# Reshaping a minibinder against an EthD domain-containing protein

The target, an EthD domain-containing protein from Cylindrobasidium torrendii FP15055 ss-10: MVSGSSLDHGRSSTSPTTTTQQLDCYRIMRKYPLSHYPKMLSPGEAPDSINEGRGAMYSYGWIVPCDLLVRAMSPSYEIEDFVEITWKERYPKQHEKYLRKYEDIVAGSRIGPCVDSLDWNVVVVRIMTNRTDEAVRQVMEDKEYLQDIRKLFAGVETIEKDEPVWIRAGIRQIPQNHPLFVPDSASE

The starting design, a 66-residue minibinder: SELEKLIKELKELWKKGAPTKEIFKVLEKILKEVGKDRFIDVMKKNQPETIRDSFIVHKFIIQNVQ

Predicted complex (target, then binder):
Amino acid sequence: MVSGSSLDHGRSSTSPTTTTQQLDCYRIMRKYPLSHYPKMLSPGEAPDSINEGRGAMYSYGWIVPCDLLVRAMSPSYEIEDFVEITWKERYPKQHEKYLRKYEDIVAGSRIGPCVDSLDWNVVVVRIMTNRTDEAVRQVMEDKEYLQDIRKLFAGVETIEKDEPVWIRAGIRQIPQNHPLFVPDSASE
Amino acid sequence: SELEKLIKELKELWKKGAPTKEIFKVLEKILKEVGKDRFIDVMKKNQPETIRDSFIVHKFIIQNVQ
Repeated sequence: MVSGSSLDHGRSSTSPTTTTQQLDCYRIMRKYPLSHYPKMLSPGEAPDSINEGRGAMYSYGWIVPCDLLVRAMSPSYEIEDFVEITWKERYPKQHEKYLRKYEDIVAGSRIGPCVDSLDWNVVVVRIMTNRTDEAVRQVMEDKEYLQDIRKLFAGVETIEKDEPVWIRAGIRQIPQNHPLFVPDSASE
Repeated sequence: SELEKLIKELKELWKKGAPTKEIFKVLEKILKEVGKDRFIDVMKKNQPETIRDSFIVHKFIIQNVQ
């Protein structure tokens, strides 16, 4: 009898740190339905964390046209490896520093920025998620991390010039309050 | 049709993680088949599932379509 419940593997915490936080995300009821949460926050605003604030998942970073990334990064790198390999290989001290500093809160399975699809020709360059209140506070206060990320994306004007913002994870459209948004009223 | 064959070939190359050079050869054939005016619409209907392959397509567009 007791052994039969082990088949419900995804519901139990089997690894103390990482699995518990992931299972908590699966099992935590957001305070409000997903539609309540803005798709993008204003510069300087921070979301409720997932864990402490029971908020929706957000990515801290930039909305960037794919063409801008390709033009800036492609001459120097094979396009398929430019983010992960460049960060670790070019900035090993910063990679190790931030691995220690952010070990519980690094997006995905890697240390450093990640690129997520938003639309056909637009991506989110994500550098943190709102897992905990501490992660939100640290990434918004850590000027060195932001400066090191901007060096990795040298030539990408959006990343060089704009402050990062919190963008709701999993959206499939450019938020209406983002400068790249094009209204659907072009029929005139 | 020839376009359907080329799209199938492209999807197989994506599935196996083929090099950029091999993907470009098939994209060139698709471009010849449909012309510059329709290429982007064809690729919007047949989007890559990975960021890697999406960037390869956008690199091709910048070099050969724009």

The site combines helical target residues, including Cys66, Leu69, Val70, Arg71, Glu80 and Phe82, with strand residues Val115 to Ser117 and loop residues Ile79, Trp120 and Asn121. The binder meets it mainly through helix 4, while helix 3 and the following loop lie against the target's Trp120.

All structures and outcomes here come from computation, and none from experiment. Each variant is made from, and compared with, the best design so far, called the incumbent.

## I40V

Ile40, in binder helix 3, only grazes the target's Trp120. What happens when it loses a methyl group to become valine?

Result: The variant ranks about level, and the starting design remains the incumbent. Val40 grazes the same ring, so the missing methyl probably contributes little.

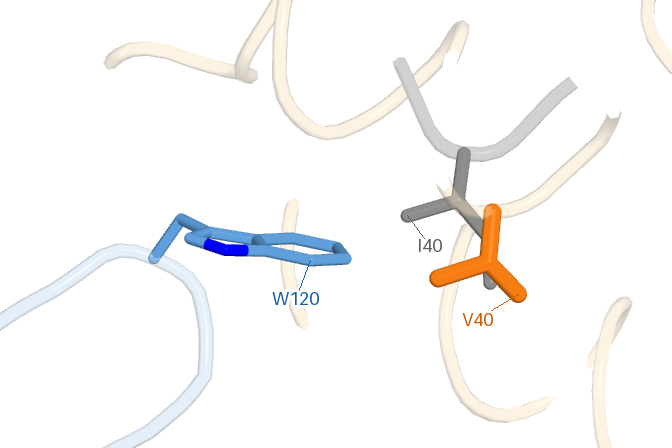
The I40V replacement beside target Trp120, with the old side chain gray, the new one orange and target residues blue, as in every close-up. Each close-up shows one of several predicted models, with close polar atoms joined by dashes; only those that persist from model to model count as bonds in the text.

## H58R/I62D

In binder helix 4, His58 rests against the target's Cys66, Trp120 and Asn121 and hydrogen-bonds to the Trp120 backbone. A turn later, Ile62 lies on the target's Asp67, Val70 and Arg71. How do arginine and aspartate fare in their places?

Result: This is a far poorer predicted binder, and it is discarded. The model cannot place it reliably, so there are no new contacts to read. Arginine may be too long for the histidine's niche, and aspartate would bring charge against the target's Val70 and Asp67. Either could be responsible.

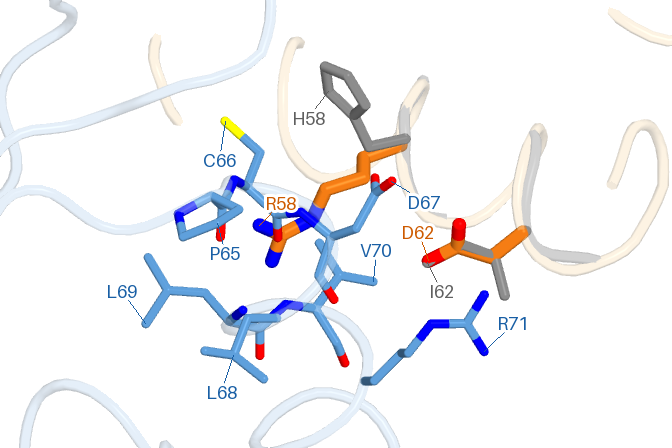
H58R/I62D laid onto the earlier design's pose, with target residues Pro65 through Arg71.

## F55L

Phe55, in the middle of binder helix 4, sits in a hydrophobic patch formed by the target's Cys66, Leu69, Val70, Ile79, Phe82 and Val123. What does exchanging its ring for leucine do?

Result: The variant ranks higher and becomes the incumbent. Leu55 gives up the target's Val123 but keeps the rest of the patch. A smaller, branched side chain may fit this surface more comfortably than a rigid ring while remaining just as suited to its nonpolar character.

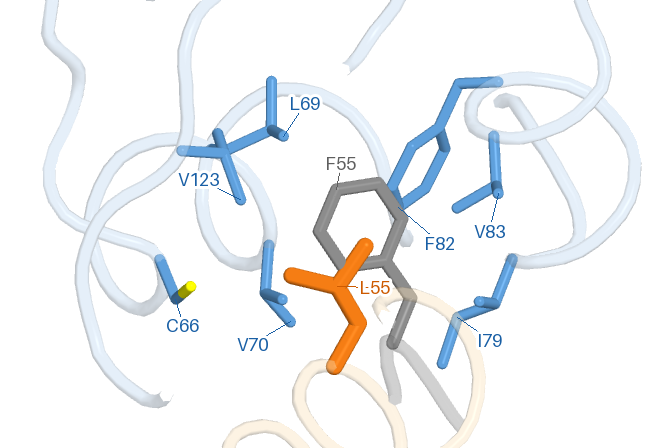
F55L among target residues including Cys66, Leu69, Val70, Ile79, Phe82 and Val123.

## E49K/I51A

The binder's Glu49, in the loop before helix 4, has no consistent partner on the target. Ile51, early in that helix, touches the target's Val83, Val115, Asp116 and Ser117. What follows from reversing the first residue's charge and shrinking the second?

Result: The pair makes a far better predicted binder, and both replacements are carried forward. Lys49 brushes the target's Ser117 and Arg172, while Ala51 keeps the strand contacts and loses Val83. Alanine may let the helix settle closer to the strand, and removing a negative charge may help near the target's Asp116 and Asp119. The gain cannot be assigned to either replacement alone.

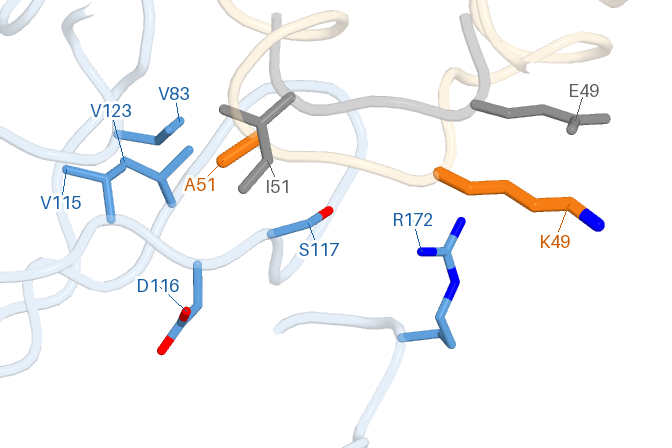
E49K/I51A with target residues including Val83, Val115, Asp116, Ser117 and Arg172.

## I40R/L55P

In the incumbent, the binder's Ile40 leans on the target's Trp120, and Leu55 contacts the target's Cys66, Leu69, Val70 and Phe82. What do arginine at 40 and proline at 55 bring?

Result: The variant ranks far lower, with no dependable binding arrangement, and is dropped. Proline lacks the backbone NH that a helix needs, so it likely distorts helix 4 just where it meets the hydrophobic patch. Arg40 may add to the damage.

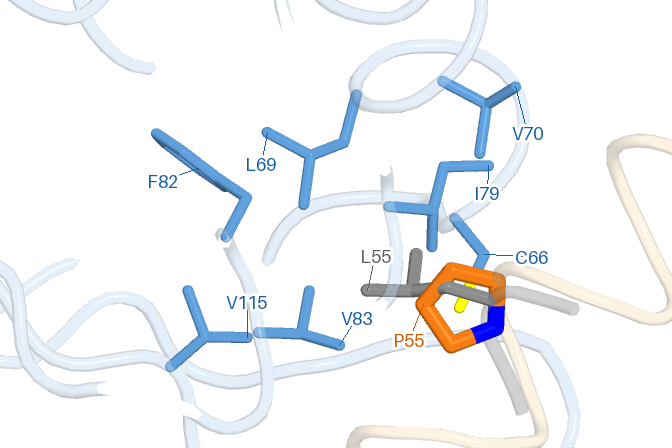
L55P with target residues including Cys66, Leu69, Val70 and Phe82.

## R52Q

Arg52, in binder helix 4, forms a salt bridge with the target's Glu80 in the starting design, but in the incumbent it only skims the target's Ile79, Glu80 and Val83. How does neutral glutamine compare?

Result: The ranking is essentially unchanged, and the incumbent stays. Gln52 rests on the target's Val83, and the binder's Ser54 gains a hydrogen bond to the target's Trp120 backbone. A positive charge at 52 appears dispensable in this setting.

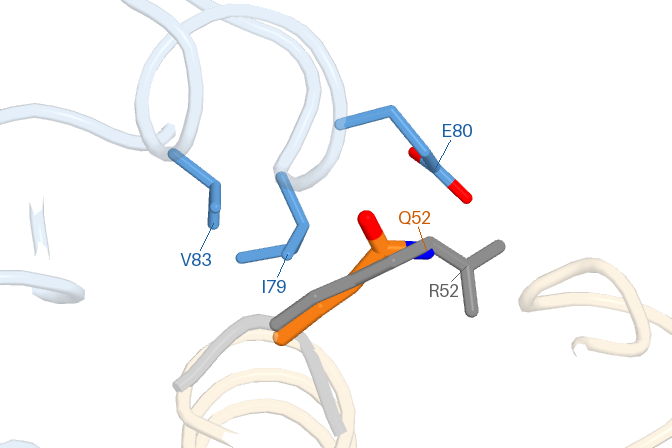
R52Q beside target Ile79, Glu80 and Val83.

## P48D

Pro48, in the binder loop leading into helix 4, makes only glancing contact with the target's Arg172. What is the effect of aspartate here?

Result: The variant is a poorer predicted binder and is set aside. Asp48 has the same faint contact and forms no salt bridge, so the contacts do not explain the decline. One possibility is that negative charge is unwelcome in this part of the loop.

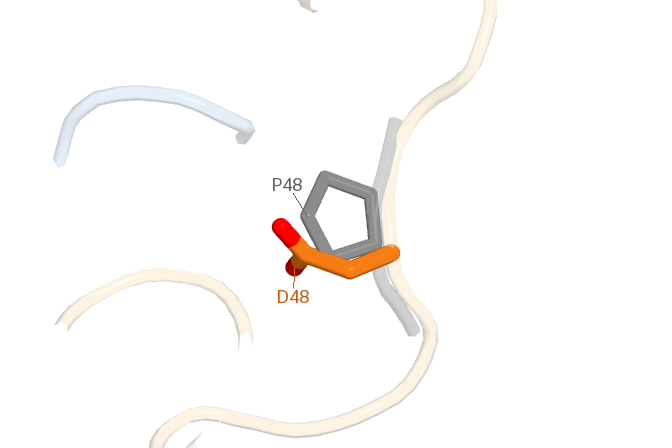
P48D, with no target residue close enough to be drawn.

## Q47H/K59R

The binder's loop residue Gln47 lies against the target's Trp120. Lys59, in helix 4, stretches across the target's Val70 and Ile79 and hydrogen-bonds to Ser74. Where do histidine and arginine leave the design?

Result: It ranks about the same, and neither replacement is kept. His47 still meets the target's Trp120. Arg59 retains the contacts with Val70 and Ile79 and hydrogen-bonds to the target backbone at Ser74 and Tyr77. Both new residues seem to do much the same work as the old ones.

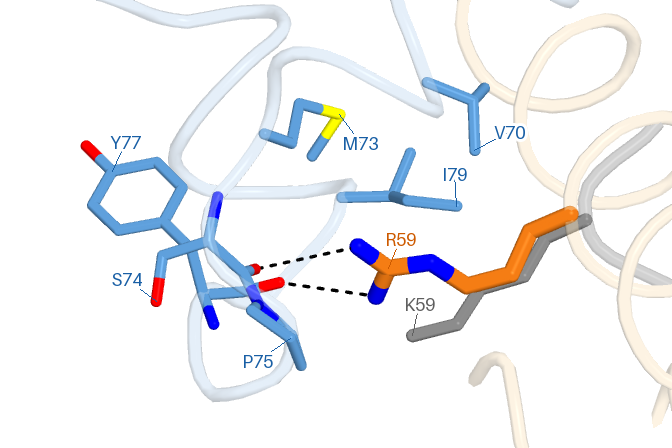
K59R with target residues including Val70, Ser74, Tyr77 and Ile79.

## T20Q/L55E

Thr20, in binder helix 2, hydrogen-bonds to the target's Glu80 through both backbone and side chain. The binder's Leu55 occupies the patch around the target's Leu69, Val70 and Phe82. How does the site respond to glutamine at 20 and glutamate at 55?

Result: A far poorer predicted binder emerges, for which no trustworthy complex is found, and the incumbent holds. The likelier cause is Glu55, since burying a carboxylate among nonpolar side chains is costly. Gln20 is not tested alone, however, and may share the blame.

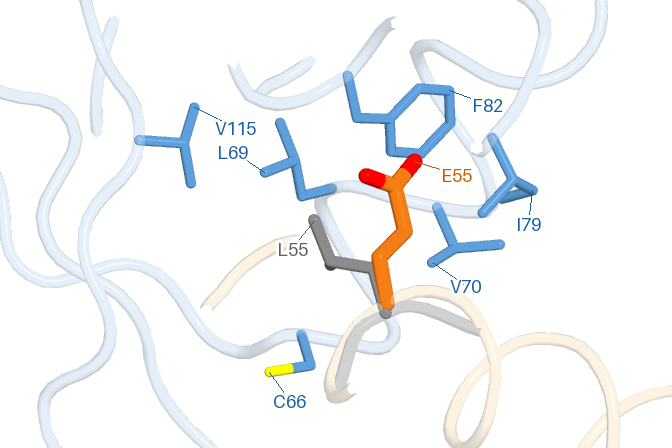
L55E laid onto the earlier design's pose, with target residues including Cys66, Leu69, Val70 and Phe82.

## P19V/Q47E

The binder's loop residue Pro19 lightly touches the target's Glu80, and its Gln47 lies on the target's Trp120. What changes with valine and glutamate?

Result: The variant ranks alongside the incumbent and is not adopted. Val19 and Glu47 keep the same partners, though the binder's Lys59 loses its hydrogen bond to the target's Ser74. With glutamine, histidine and glutamate all meeting the tryptophan, position 47 appears tolerant of different polar groups.

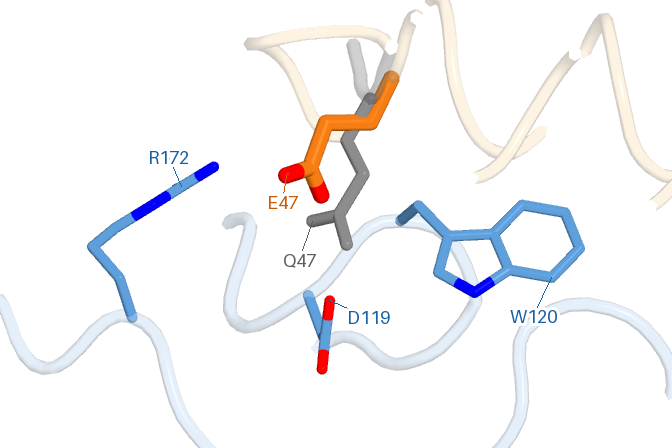
Q47E near target Asp119, Trp120 and Arg172.

## K44Y/K49W

Lys44, in binder helix 3, contacts the target's Trp120, while the binder's Lys49 just reaches the target's Ser117 and Arg172. What comes of making both aromatic?

Result: The variant ranks lower and is left behind. Tyr44 still contacts the target's Trp120, and the backbone of Trp49 hydrogen-bonds to the target's Arg172. The binder's Ser54 gains a hydrogen bond to the Trp120 backbone, while its Lys59 loses the one to Ser74. These exchanges offer no clear explanation, but losing two positive charges near an acidic site, or adding bulk, could matter.

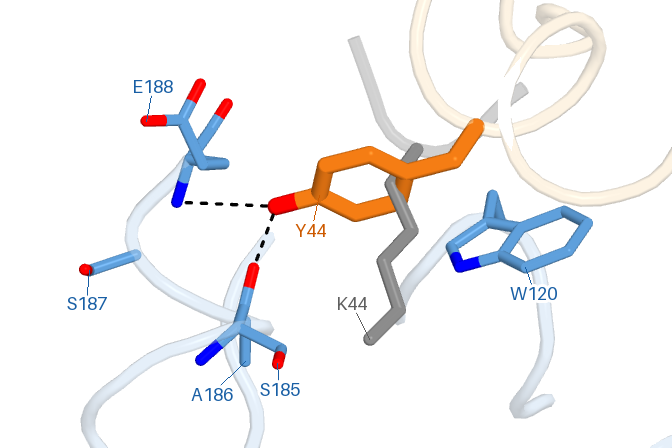
K44Y with target Trp120 and Ser185 through Glu188.

## P48I

The binder's Pro48 still sits at the fringe of the interface, just touching the target's Arg172. How does isoleucine do in this loop position?

Result: It is neither a better nor a poorer predicted binder, so proline stays. The Ile48 backbone hydrogen-bonds to the target's Arg172 and the binder's Ser54 to the Trp120 backbone, but the binder's Gln47 loses contact with Trp120. These shifts may offset one another. Proline itself seems not to be required, which suggests that the aspartate's difficulty lies in its polarity or charge.

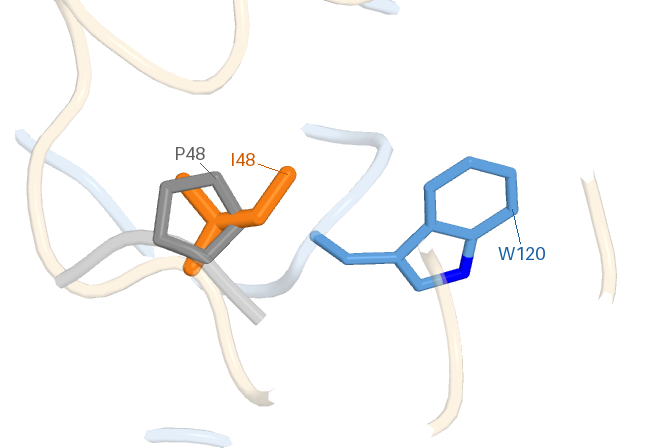
P48I beside target Trp120.

## T20A/Q66E

The binder's Thr20 has backbone and side-chain hydrogen bonds to the target's Glu80. Its last residue, Gln66, makes only passing contact with the target's Arg71. What is the outcome with alanine at 20 and glutamate at 66?

Result: This is a better predicted binder, and it takes over as the incumbent. Ala20 keeps the backbone hydrogen bond to the target's Glu80, and Glu66 forms a salt bridge with the target's Arg71. The binder's Pro48 and Ser54 now settle against the target's Trp120, and its His58 adds a hydrogen bond to the target's Asn121. The salt bridge is a plausible source of the gain, although the two replacements are not separated.

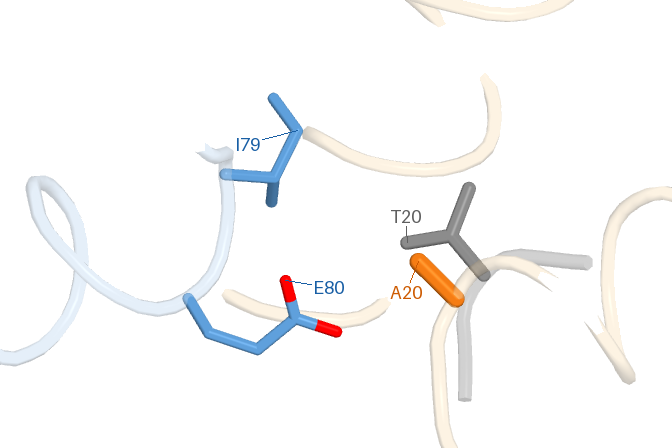
T20A beside target Ile79 and Glu80.

## R52D/K59R

In this incumbent, the binder's Arg52 forms a salt bridge with the target's Glu80 and touches Val83. Its Lys59 spans the target's Val70 and Ile79 and hydrogen-bonds to Ser74. What happens with aspartate at 52 and arginine at 59?

Result: The variant ranks far lower and is rejected. Asp52 places its negative charge close to the target's Glu80, while Arg59 contacts the target's Val70 and Pro75, hydrogen-bonding to the latter's backbone. The binder's Met43, Pro48 and Ser54 lose the target's Trp120, though its Ile40 gains that contact. Because variants carrying Arg59 or a neutral Gln52 hold their rank earlier, repulsion at 52 is the likeliest cause.

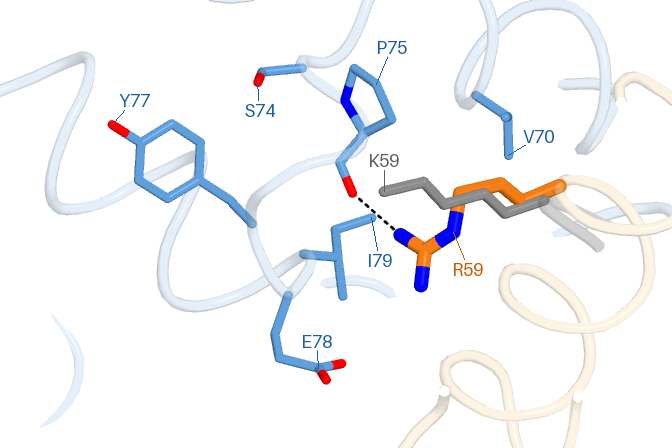
K59R with target residues including Val70, Ser74, Pro75 and Ile79.

## P48W

The binder's Pro48 now rests on the target's Trp120. How does a tryptophan of the binder's own fare there?

Result: The variant is a poorer predicted binder, and the incumbent is retained. Trp48 finds no steady partner. The binder's Met43 and Ser54 leave the target's Trp120 as its Ile40 makes contact, and its His58 loses the hydrogen bond to the target's Asn121. Given that isoleucine is tolerated in the previous incumbent, the large ring probably does not fit and unsettles its neighbors.

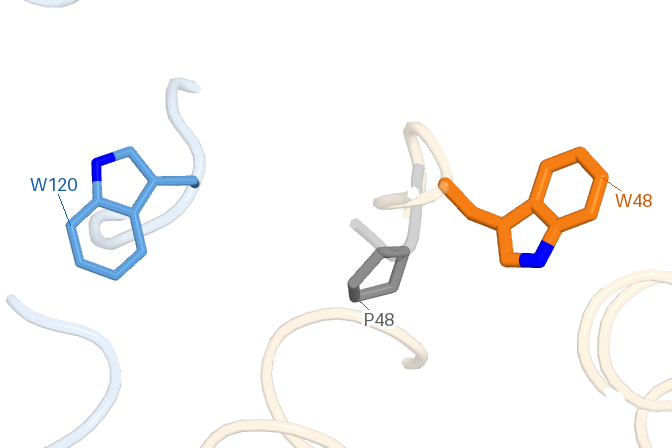
P48W beside target Trp120.

## The final design

The best design overall carries T20A/E49K/I51A/F55L/Q66E. It is a far better predicted binder than the start, and its interface is modelled with confidence.

Its sequence: SELEKLIKELKELWKKGAPAKEIFKVLEKILKEVGKDRFIDVMKKNQPKTARDSLIVHKFIIQNVE

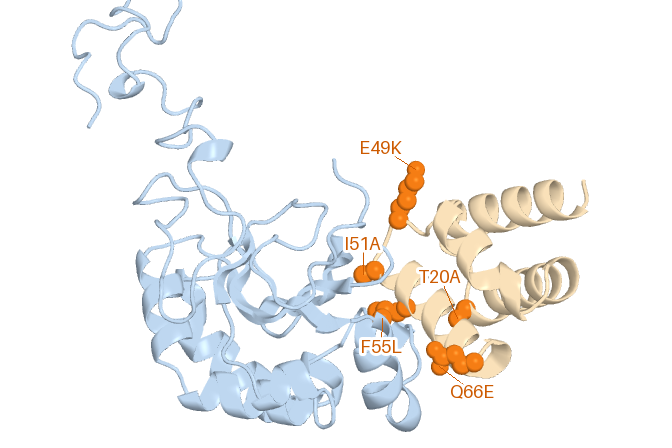
The whole final complex, with the target pale blue, the binder pale orange and the side chains that differ from the start as orange spheres.

## What this target wants from a binder

The predictions favor an intact helix 4 with a nonpolar side chain at binder position 55, where leucine outranks phenylalanine against the target's Cys66, Leu69, Val70, Ile79 and Phe82. Along that helix, the best design has Ile56 on the target's Ile79, Ile62 on Val70 and its neighbors, and His58 hydrogen-bonded to Trp120 and Asn121. Position 59 appears to accept lysine or arginine, whose long chains cover the target's Val70 and end in a hydrogen-bond donor.

A small alanine at binder position 51, facing the target strand, is favored together with lysine at 49. The binder's Met43, Gln47, Pro48 and Ser54 surround the target's Trp120, where 47 tolerates several polar residues and 48 suits a modest nonpolar one. At the edges, the predictions favor Glu66 opposite the target's Arg71 along with Ala20, whose backbone engages the target's Glu80. Arginine or glutamine at binder position 52 can sit beside that same glutamate.

The predictions disfavor aspartate or tryptophan at binder position 48. From paired replacements, and so with less certainty, they also argue against proline or glutamate at 55, an acid at 52, arginine at 58 combined with aspartate at 62, and aromatics at both 44 and 49.